# Designing a minibinder against a DUF6894 protein

The binder covered the edge of a β-strand, a neighboring helix and the loop after that helix on its target, a DUF6894 domain-containing protein from Hyphomicrobiales.

Target sequence: MTRYFFHTRDGDKTDLDDEGVELPDDESAKNAAKELLTDMNREKLPNGDFLALTVTVQNADGAQVYVAELKLEGH

Starting 82-residue binder: MKLDLPKISFKEEPKKTDDKPLRVLTITVEIPKKASKAKLESELEFLKEEMKKVEDSDDDWEKFELEIAIAAIESIIKNKDQ

The two are predicted to dock like this:
Amino acid sequence: MTRYFFHTRDGDKTDLDDEGVELPDDESAKNAAKELLTDMNREKLPNGDFLALTVTVQNADGAQVYVAELKLEGH
Amino acid sequence: MKLDLPKISFKEEPKKTDDKPLRVLTITVEIPKKASKAKLESELEFLKEEMKKVEDSDDDWEKFELEIAIAAIESIIKNKDQ
Repeated sequence: MTRYFFHTRDGDKTDLDDEGVELPDDESAKNAAKELLTDMNREKLPNGDFLALTVTVQNADGAQVYVAELKLEGH
Repeated sequence: MKLDLPKISFKEEPKKTDDKPLRVLTITVEIPKKASKAKLESELEFLKEEMKKVEDSDDDWEKFELEIAIAAIESIIKNKDQ
């Protein structure tokens, strides 16, 4: 188990994770990031015109190990 | 004929950085502005049926793709209920 931090961005707003989550490995952290992105996608799309979301996974050593981003565009 | 359905693409690539390799997943969701609520609801039902087919599979990527598509369409439908 090691601690991973999930920093999020919604457009220009950044929310740094200072709490973190204990997870077994990097693969588990990648899956958690994808779940978090899915939850943000569900919550943020009430406006529906444009959305840019980013989840950055940082390990306990401060290294970035994964980034998941979603861009929604109305066409 | 045009595709009036949401288009979702997934791309995962390594990114070169000065310090360490970083893998980046990029998801792009294109939603036709002219898509009717009824058409979106029909697509949503189709995707939920596809999700049922893979609920028991070990393919986490396919489940993730369907979850993203379902969530995006649900949110767009909510936005049309204004």

The binder's second strand paired with the target's backbone from Val67 to His75, while its second helix lay against the target's Lys34, Thr38, Arg42 and Pro46. All structures and changes in binding were computed, not measured in a laboratory. A script made each candidate from the parent sequence, the best design up to that point. Mutated positions always belong to the binder.

## 1. E12D, I27T, I31L, N79D

Modelling E12D, I27T, I31L and N79D together suggested far poorer binding, and the parent was kept. No reliable complex emerged. The original side chains had rested on the target's Tyr66, Leu70, Leu72 and Pro46, respectively, so shortening, reshaping or making them more polar may have loosened several contacts at once.

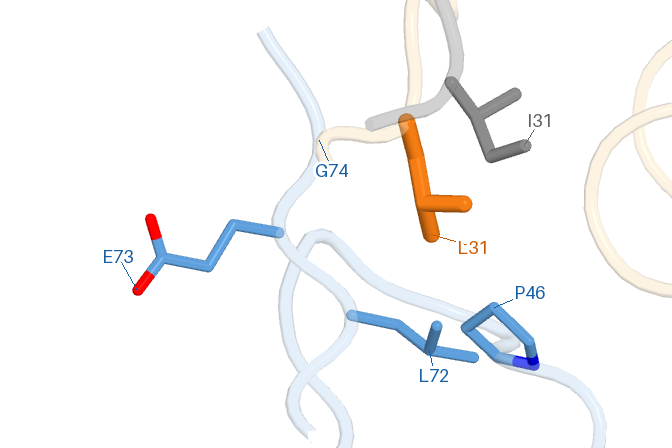
I31L near target Pro46 and Leu72, with the old side chain gray, the new one orange and target residues blue. Each close-up shows one of several predicted models, with close polar atoms joined by dashes; a bond that most other predictions lack is treated as absent in the text.

## 2. E67K, A71Y

Versus the parent sequence, E67K with A71Y was predicted to bind better, and both were carried forward. Ala71, on the second helix, had reached only target Arg42, whereas tyrosine also covered target Thr38 and Asn41. Position 67 merely grazed the target either way. The broad ring seemed the likelier contributor, although neither mutation was tested alone.

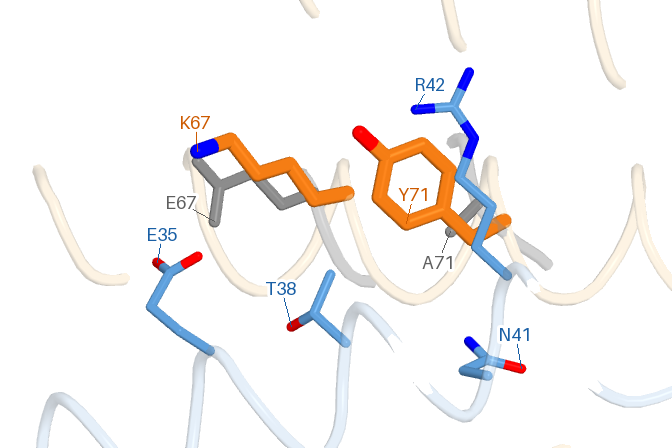
A71Y and E67K beside target Glu35, Thr38, Asn41 and Arg42.

## 3. P21V, R23I, I27F, K33T

Relative to the parent, P21V, R23I, I27F and K33T made the predicted interaction far weaker and were discarded. The binder could not be placed with confidence. Its Arg23, Ile27 and Lys33 had touched target Tyr66, Leu70 and His75, respectively. A phenyl ring in the middle of the paired strand may have been too bulky.

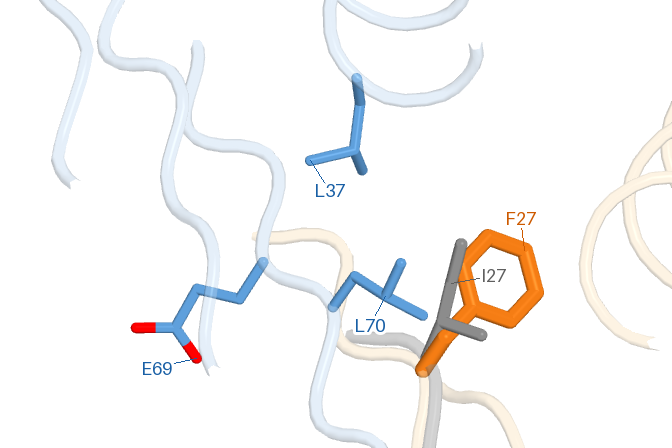
I27F near target Leu37, Glu69 and Leu70.

## 4. L3D, A72S, K78R, N79V

With L3D, A72S, K78R and N79V, computed affinity increased, and this candidate became the parent. Ser72 gave the second helix a hydrogen bond to target Asn41 that alanine's side chain could not make. Arg78 traded lysine's contact with target Leu45 for a hydrogen bond to the backbone of target Arg42. Val79 lost asparagine's bond to target Gly48 but lay against target Leu45 and Pro46, a plausible nonpolar match. Asp3 stayed off the interface.

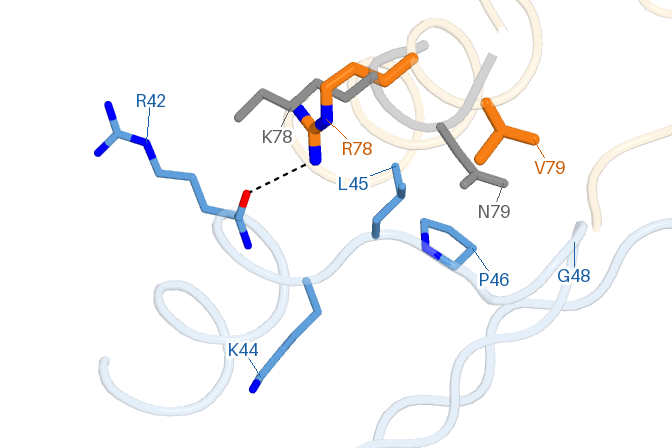
N79V and K78R near target Arg42, Leu45, Pro46 and Gly48.

## 5. P21N, L22Q, V29T, E30V

For P21N, L22Q, V29T and E30V, the prediction was much worse binding, so none was retained. The binder's Leu22 had spanned target Gln64 through Val67; glutamine bonded to the backbone of Gln64 but left Tyr66 and Val67. Thr29 preserved strand pairing, yet put a hydroxyl beside target Leu72, which lost its contact with binder Ile31. Poorer nonpolar packing was a likely cause.

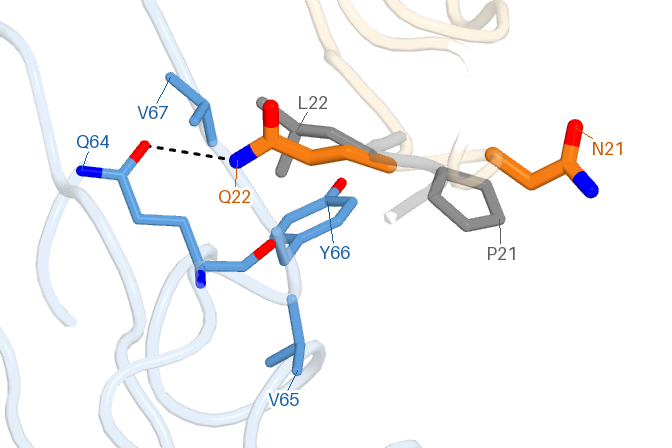
L22Q and P21N beside target Gln64 through Val67.

## 6. T26R, F64E, Y71R, R78D

Evaluating T26R, F64E, Y71R and R78D pointed to far poorer predicted binding, leaving the parent in place. No dependable arrangement was found. Binder Thr26 had bonded to target Glu69, and the other three had engaged the target's helix. Charges replaced two aromatic rings, and Arg71 might have been repelled by target Arg42.

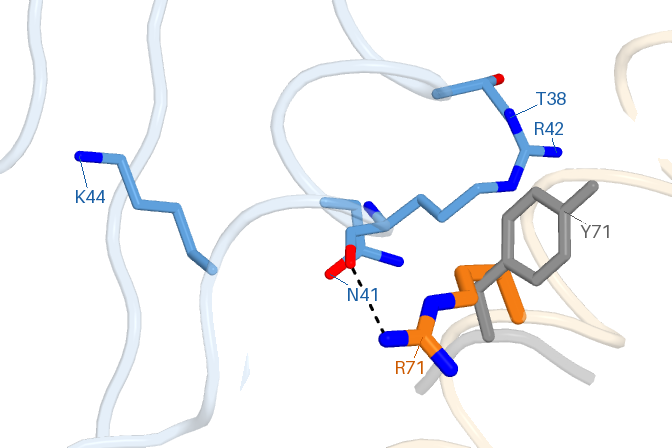
Y71R near target Thr38, Asn41, Arg42 and Lys44.

## 7. F10M, K39E

Compared with the parent, F10M with K39E was expected to bind about equally well and was not adopted. These positions, on the first strand and first helix, had no lasting contact with the target before or after, consistent with the neutral result.

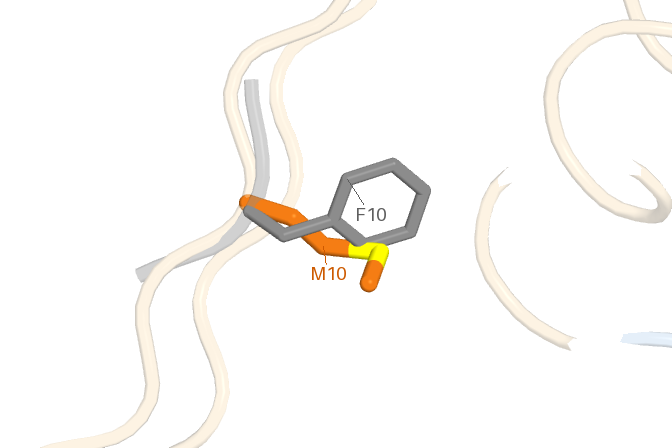
F10M, with no target residue close enough to be drawn.

## 8. F64E, S75R

F64E and S75R made the modelled interaction far weaker than the parent's and were dropped. Phe64 had leaned on target Lys34 and Thr38. Glutamate bonded to Thr38 but brought a negative charge near target Glu35. Arg75 kept serine's contact with target Pro46 and added hydrogen bonds to the target's backbone at Asn41 and Lys44. Repulsion and loss of the ring may have outweighed those additions.

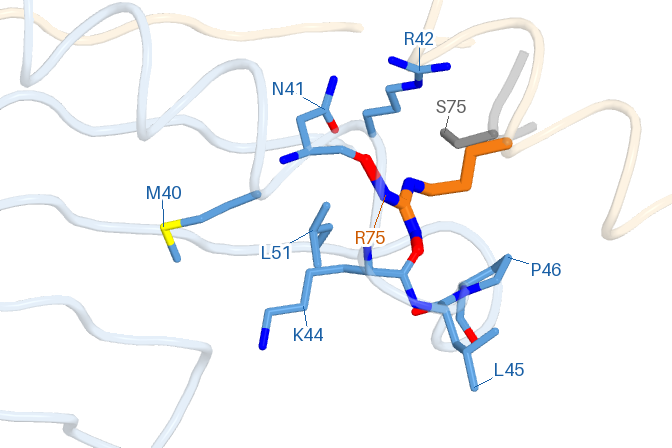
S75R near target Asn41, Lys44 and Pro46.

## 9. S57T, F64L, I76F, R78K

The predicted affinity of the S57T, F64L, I76F and R78K candidate decreased, and the parent stood. Leu64 held target Lys34 but not Thr38, Phe76 met target Gly74 in place of Leu72, and Lys78 lacked arginine's backbone bond to target Arg42. A new salt bridge from binder Lys33 to target Asp49 apparently did not compensate.

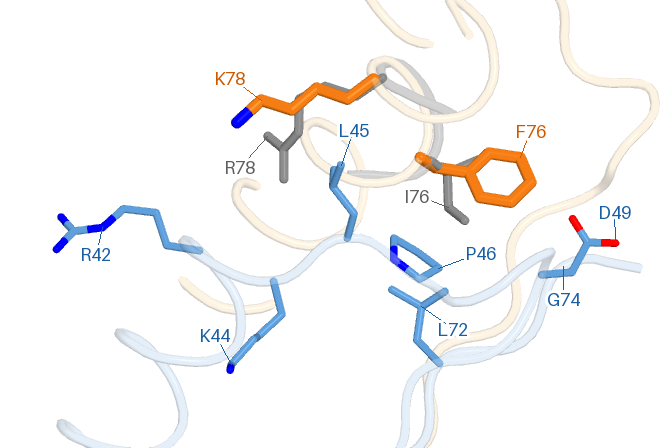
I76F and R78K near target Arg42, Leu45, Leu72 and Gly74.

## 10. S9N, F10M, I27V, S75G

For S9N, F10M, I27V and S75G, the computed verdict was better binding, and all four were kept. The smaller Val27 preserved strand pairing and contact with target Leu70. Gly75 largely withdrew from target Pro46, which binder Ile76 now reached. Target Lys30 gained a salt bridge with binder Glu12 and was no longer close to the like-charged binder Arg23. These indirect shifts may have helped; positions 9 and 10 made no steady contact themselves.

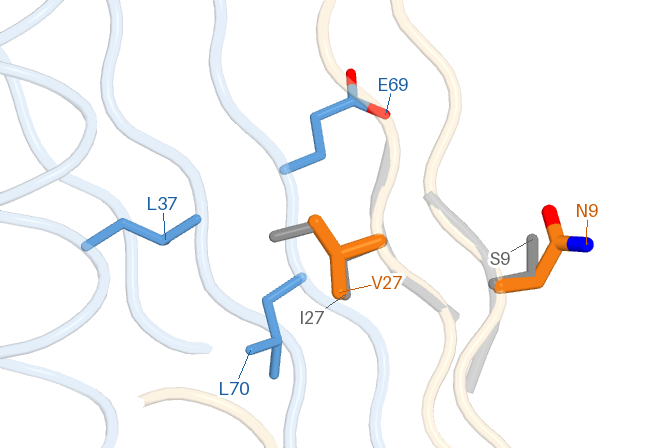
I27V and S9N, with target Leu37, Glu69 and Leu70.

## 11. R23K, L25V, V27Y, F64E

Modelling R23K, L25V, V27Y and F64E suggested far poorer binding, and the set was rejected. Backbone pairing survived, but side-chain packing changed. Lys23 lost target Tyr66, Val25 exchanged target Lys34 and Ala68 for Tyr66, and Tyr27 met target Leu37 instead of Leu70. Glu64 scarcely reached the target's helix. Strand pairing alone therefore seemed insufficient.

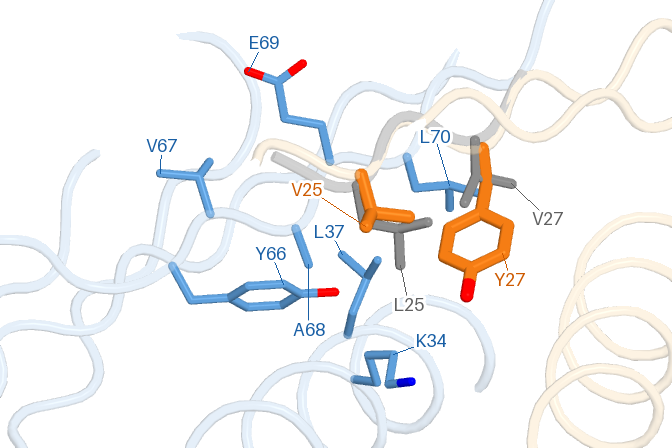
L25V and V27Y near target Lys34, Leu37, Tyr66, Ala68 and Leu70.

## 12. R23P, E62R

Versus the parent, R23P with E62R was predicted to bind about as well, and the parent remained. Pro23 kept arginine's contact with target Tyr66 and its backbone bond with target Val67. Proline has no amide hydrogen, so that bond presumably used its carbonyl. Position 62 lay outside the interface.

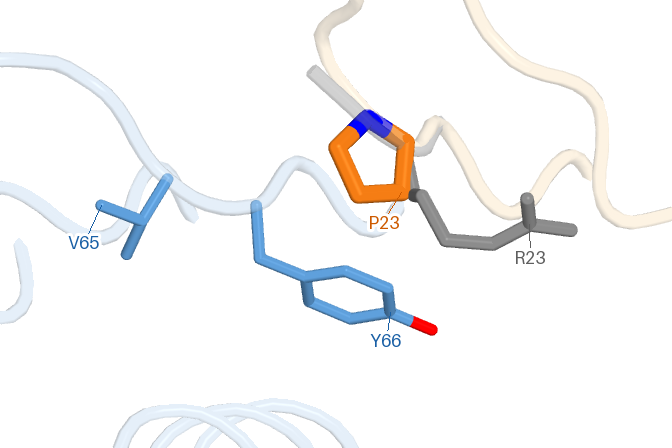
R23P beside target Val65 and Tyr66.

## 13. V29K, Q82A

Relative to the parent, V29K and Q82A made the computed interaction far weaker and were set aside. Lys29 retained valine's strand bonds and contact with target Leu72, and even reached target Leu70 and Asn41. However, binder Tyr71 lost Asn41, and confining a charge among leucines was probably costly. The terminal Gln82 had only brushed target Leu45.

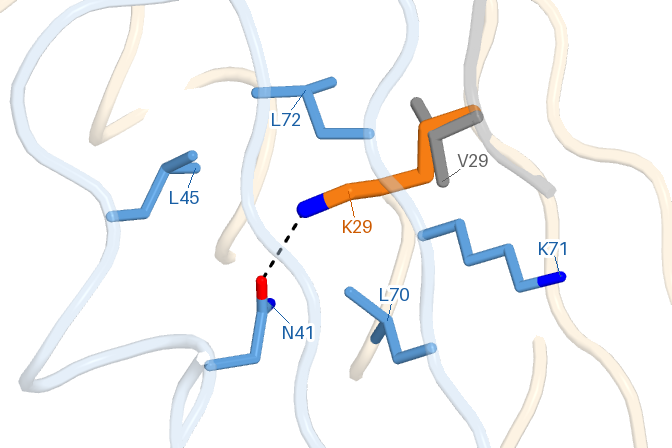
V29K near target Asn41, Leu70 and Leu72.

## 14. K20G, V27I, I31V, S72V

With K20G, V27I, I31V and S72V, predicted affinity fell sharply, and the parent was retained. Ile27 and Val31 kept their predecessors' contacts, and position 20 had none to lose. Val72 lacked serine's hydroxyl for bonding to target Asn41, while binder Tyr71 and Ile76 lost target Asn41 and Pro46, respectively. The branched valine may have unsettled the helix's fit, though its effect was not isolated.

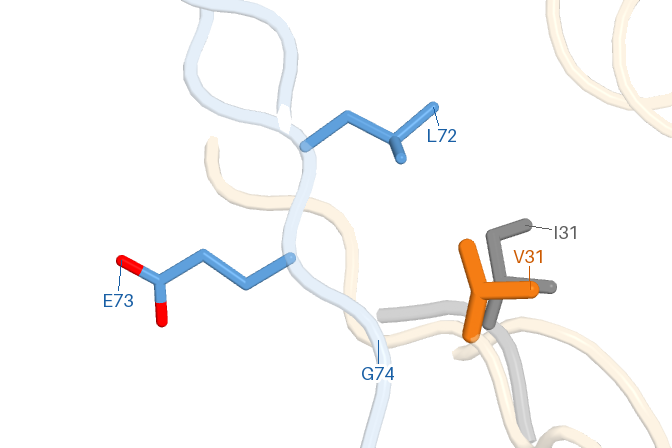
I31V beside target Leu72, Glu73 and Gly74.

## 15. E12I, L22Y, F64W, I68H

For E12I, L22Y, F64W and I68H, the prediction was far worse binding, and none was kept. Ile12 gave up glutamate's salt bridge to target Lys30 and hydrogen bond to target Tyr66, and Tyr22 lost leucine's contact with that same ring. Trp64 and His68 added hydrogen bonds to the target's helix, but these apparently could not offset the losses, or came with crowding of their own.

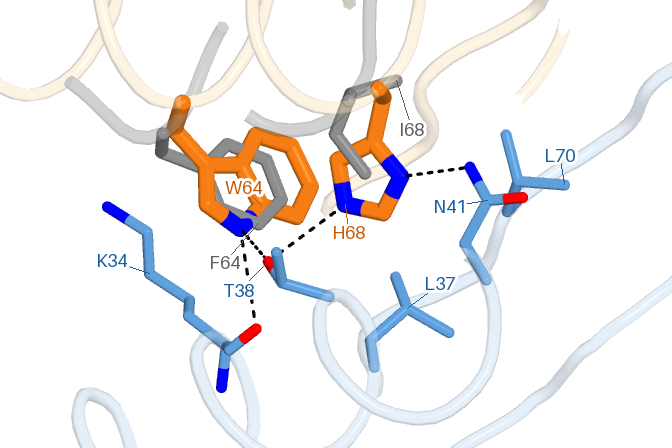
I68H and F64W near target Lys34, Leu37, Thr38 and Asn41.

## 16. D4N, T28E, E30S, A69M

Modelling D4N, T28E, E30S and A69M suggested better binding, and this candidate became the parent. The contacts did not explain the gain. Positions 4 and 69 stayed off the target, Glu28 only skimmed target Lys71, as threonine had, and Ser30 touched target His75 less than glutamate had.

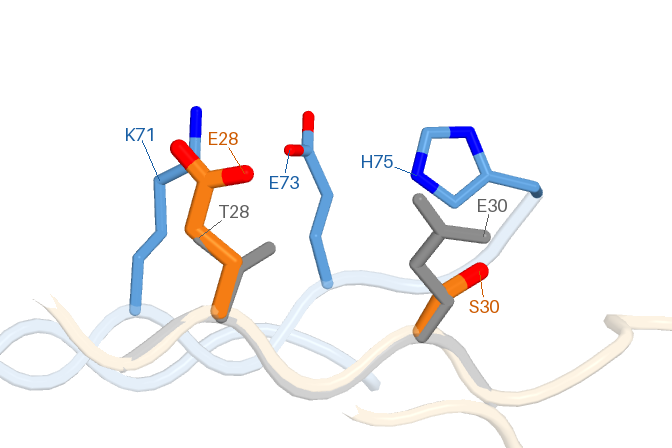
E30S and T28E beside target Lys71, Glu73 and His75.

## 17. P21V, L25V, V27A, I68F

Against the parent, the P21V, L25V, V27A and I68F candidate was expected to bind about equally well and was not adopted. Val25 kept leucine's contacts and added target Tyr66. Ala27 no longer reached target Leu70, but Phe68 extended beyond isoleucine's contact with target Thr38 to Leu37 and Leu70. The larger helix residue may have filled the space vacated on the strand.

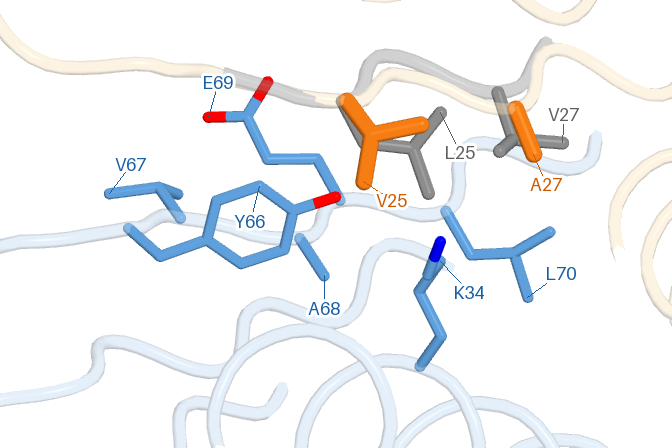
L25V and V27A near target Lys34, Tyr66, Ala68 and Leu70.

## 18. L25M, V29L, K33R, V79I

Relative to the parent, L25M, V29L, K33R and V79I made the predicted interaction far weaker and were discarded. Met25 and Leu29 kept the same partners, and Arg33 gained a salt bridge to target Asp49. Yet Ile79 lost target Leu45 and Gly48, and binder Tyr71, Ser72 and Ile76 also shed contacts. Larger side chains may have nudged the second helix out of place.

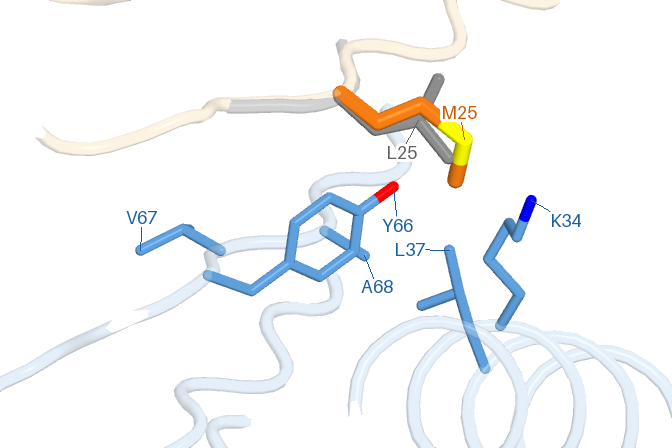
L25M near target Lys34, Leu37, Tyr66 and Ala68.

## The best design and what the target favored

Candidate 16 was the best design, with far better predicted binding than the start and a confidently modelled interface. It combined the mutations of candidates 2, 4, 10 and 16.

Final sequence: MKDNLPKINMKEEPKKTDDKPLRVLTVEVSIPKKASKAKLESELEFLKEEMKKVEDSDDDWEKFELKIMIYSIEGIIRVKDQ

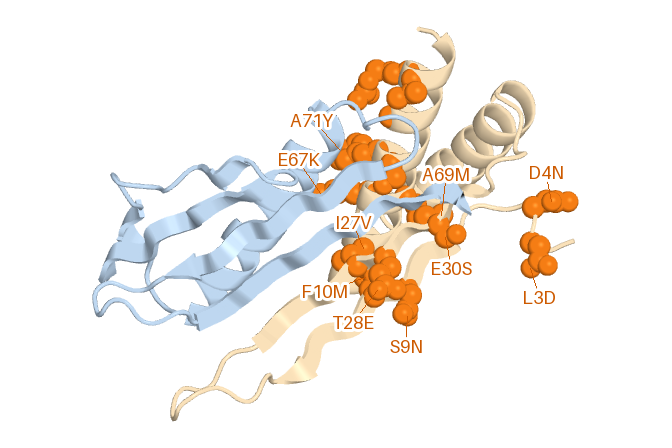
The final complex, with the target pale blue, the binder pale orange and side chains that differ from the start as orange spheres.

The predictions favored a binder strand paired with target Val67 through His75 and lined with aliphatic side chains: Leu25, Val27, Val29 and Ile31 against the target's Ala68, Leu70 and Leu72. At one end, binder Glu12 and Leu22 held target Tyr66, while position 23 tolerated proline.

On the second helix, they favored aromatic Phe64 and Tyr71 and a nonpolar residue at 68 against the target's helix, with a small hydrogen-bonding Ser72 facing target Asn41. Binder Arg78 bonded to the target's backbone, and nonpolar Ile76 and Val79 covered the loop around target Pro46.

Because mutations came in groups, the warnings were inferences. The predictions argued against glutamate at binder position 64, aromatic rings at 27, polar or larger residues at 29, and giving up the contacts with target Tyr66 or Asn41. Added hydrogen bonds and salt bridges repeatedly failed to rescue candidates that had lost packing.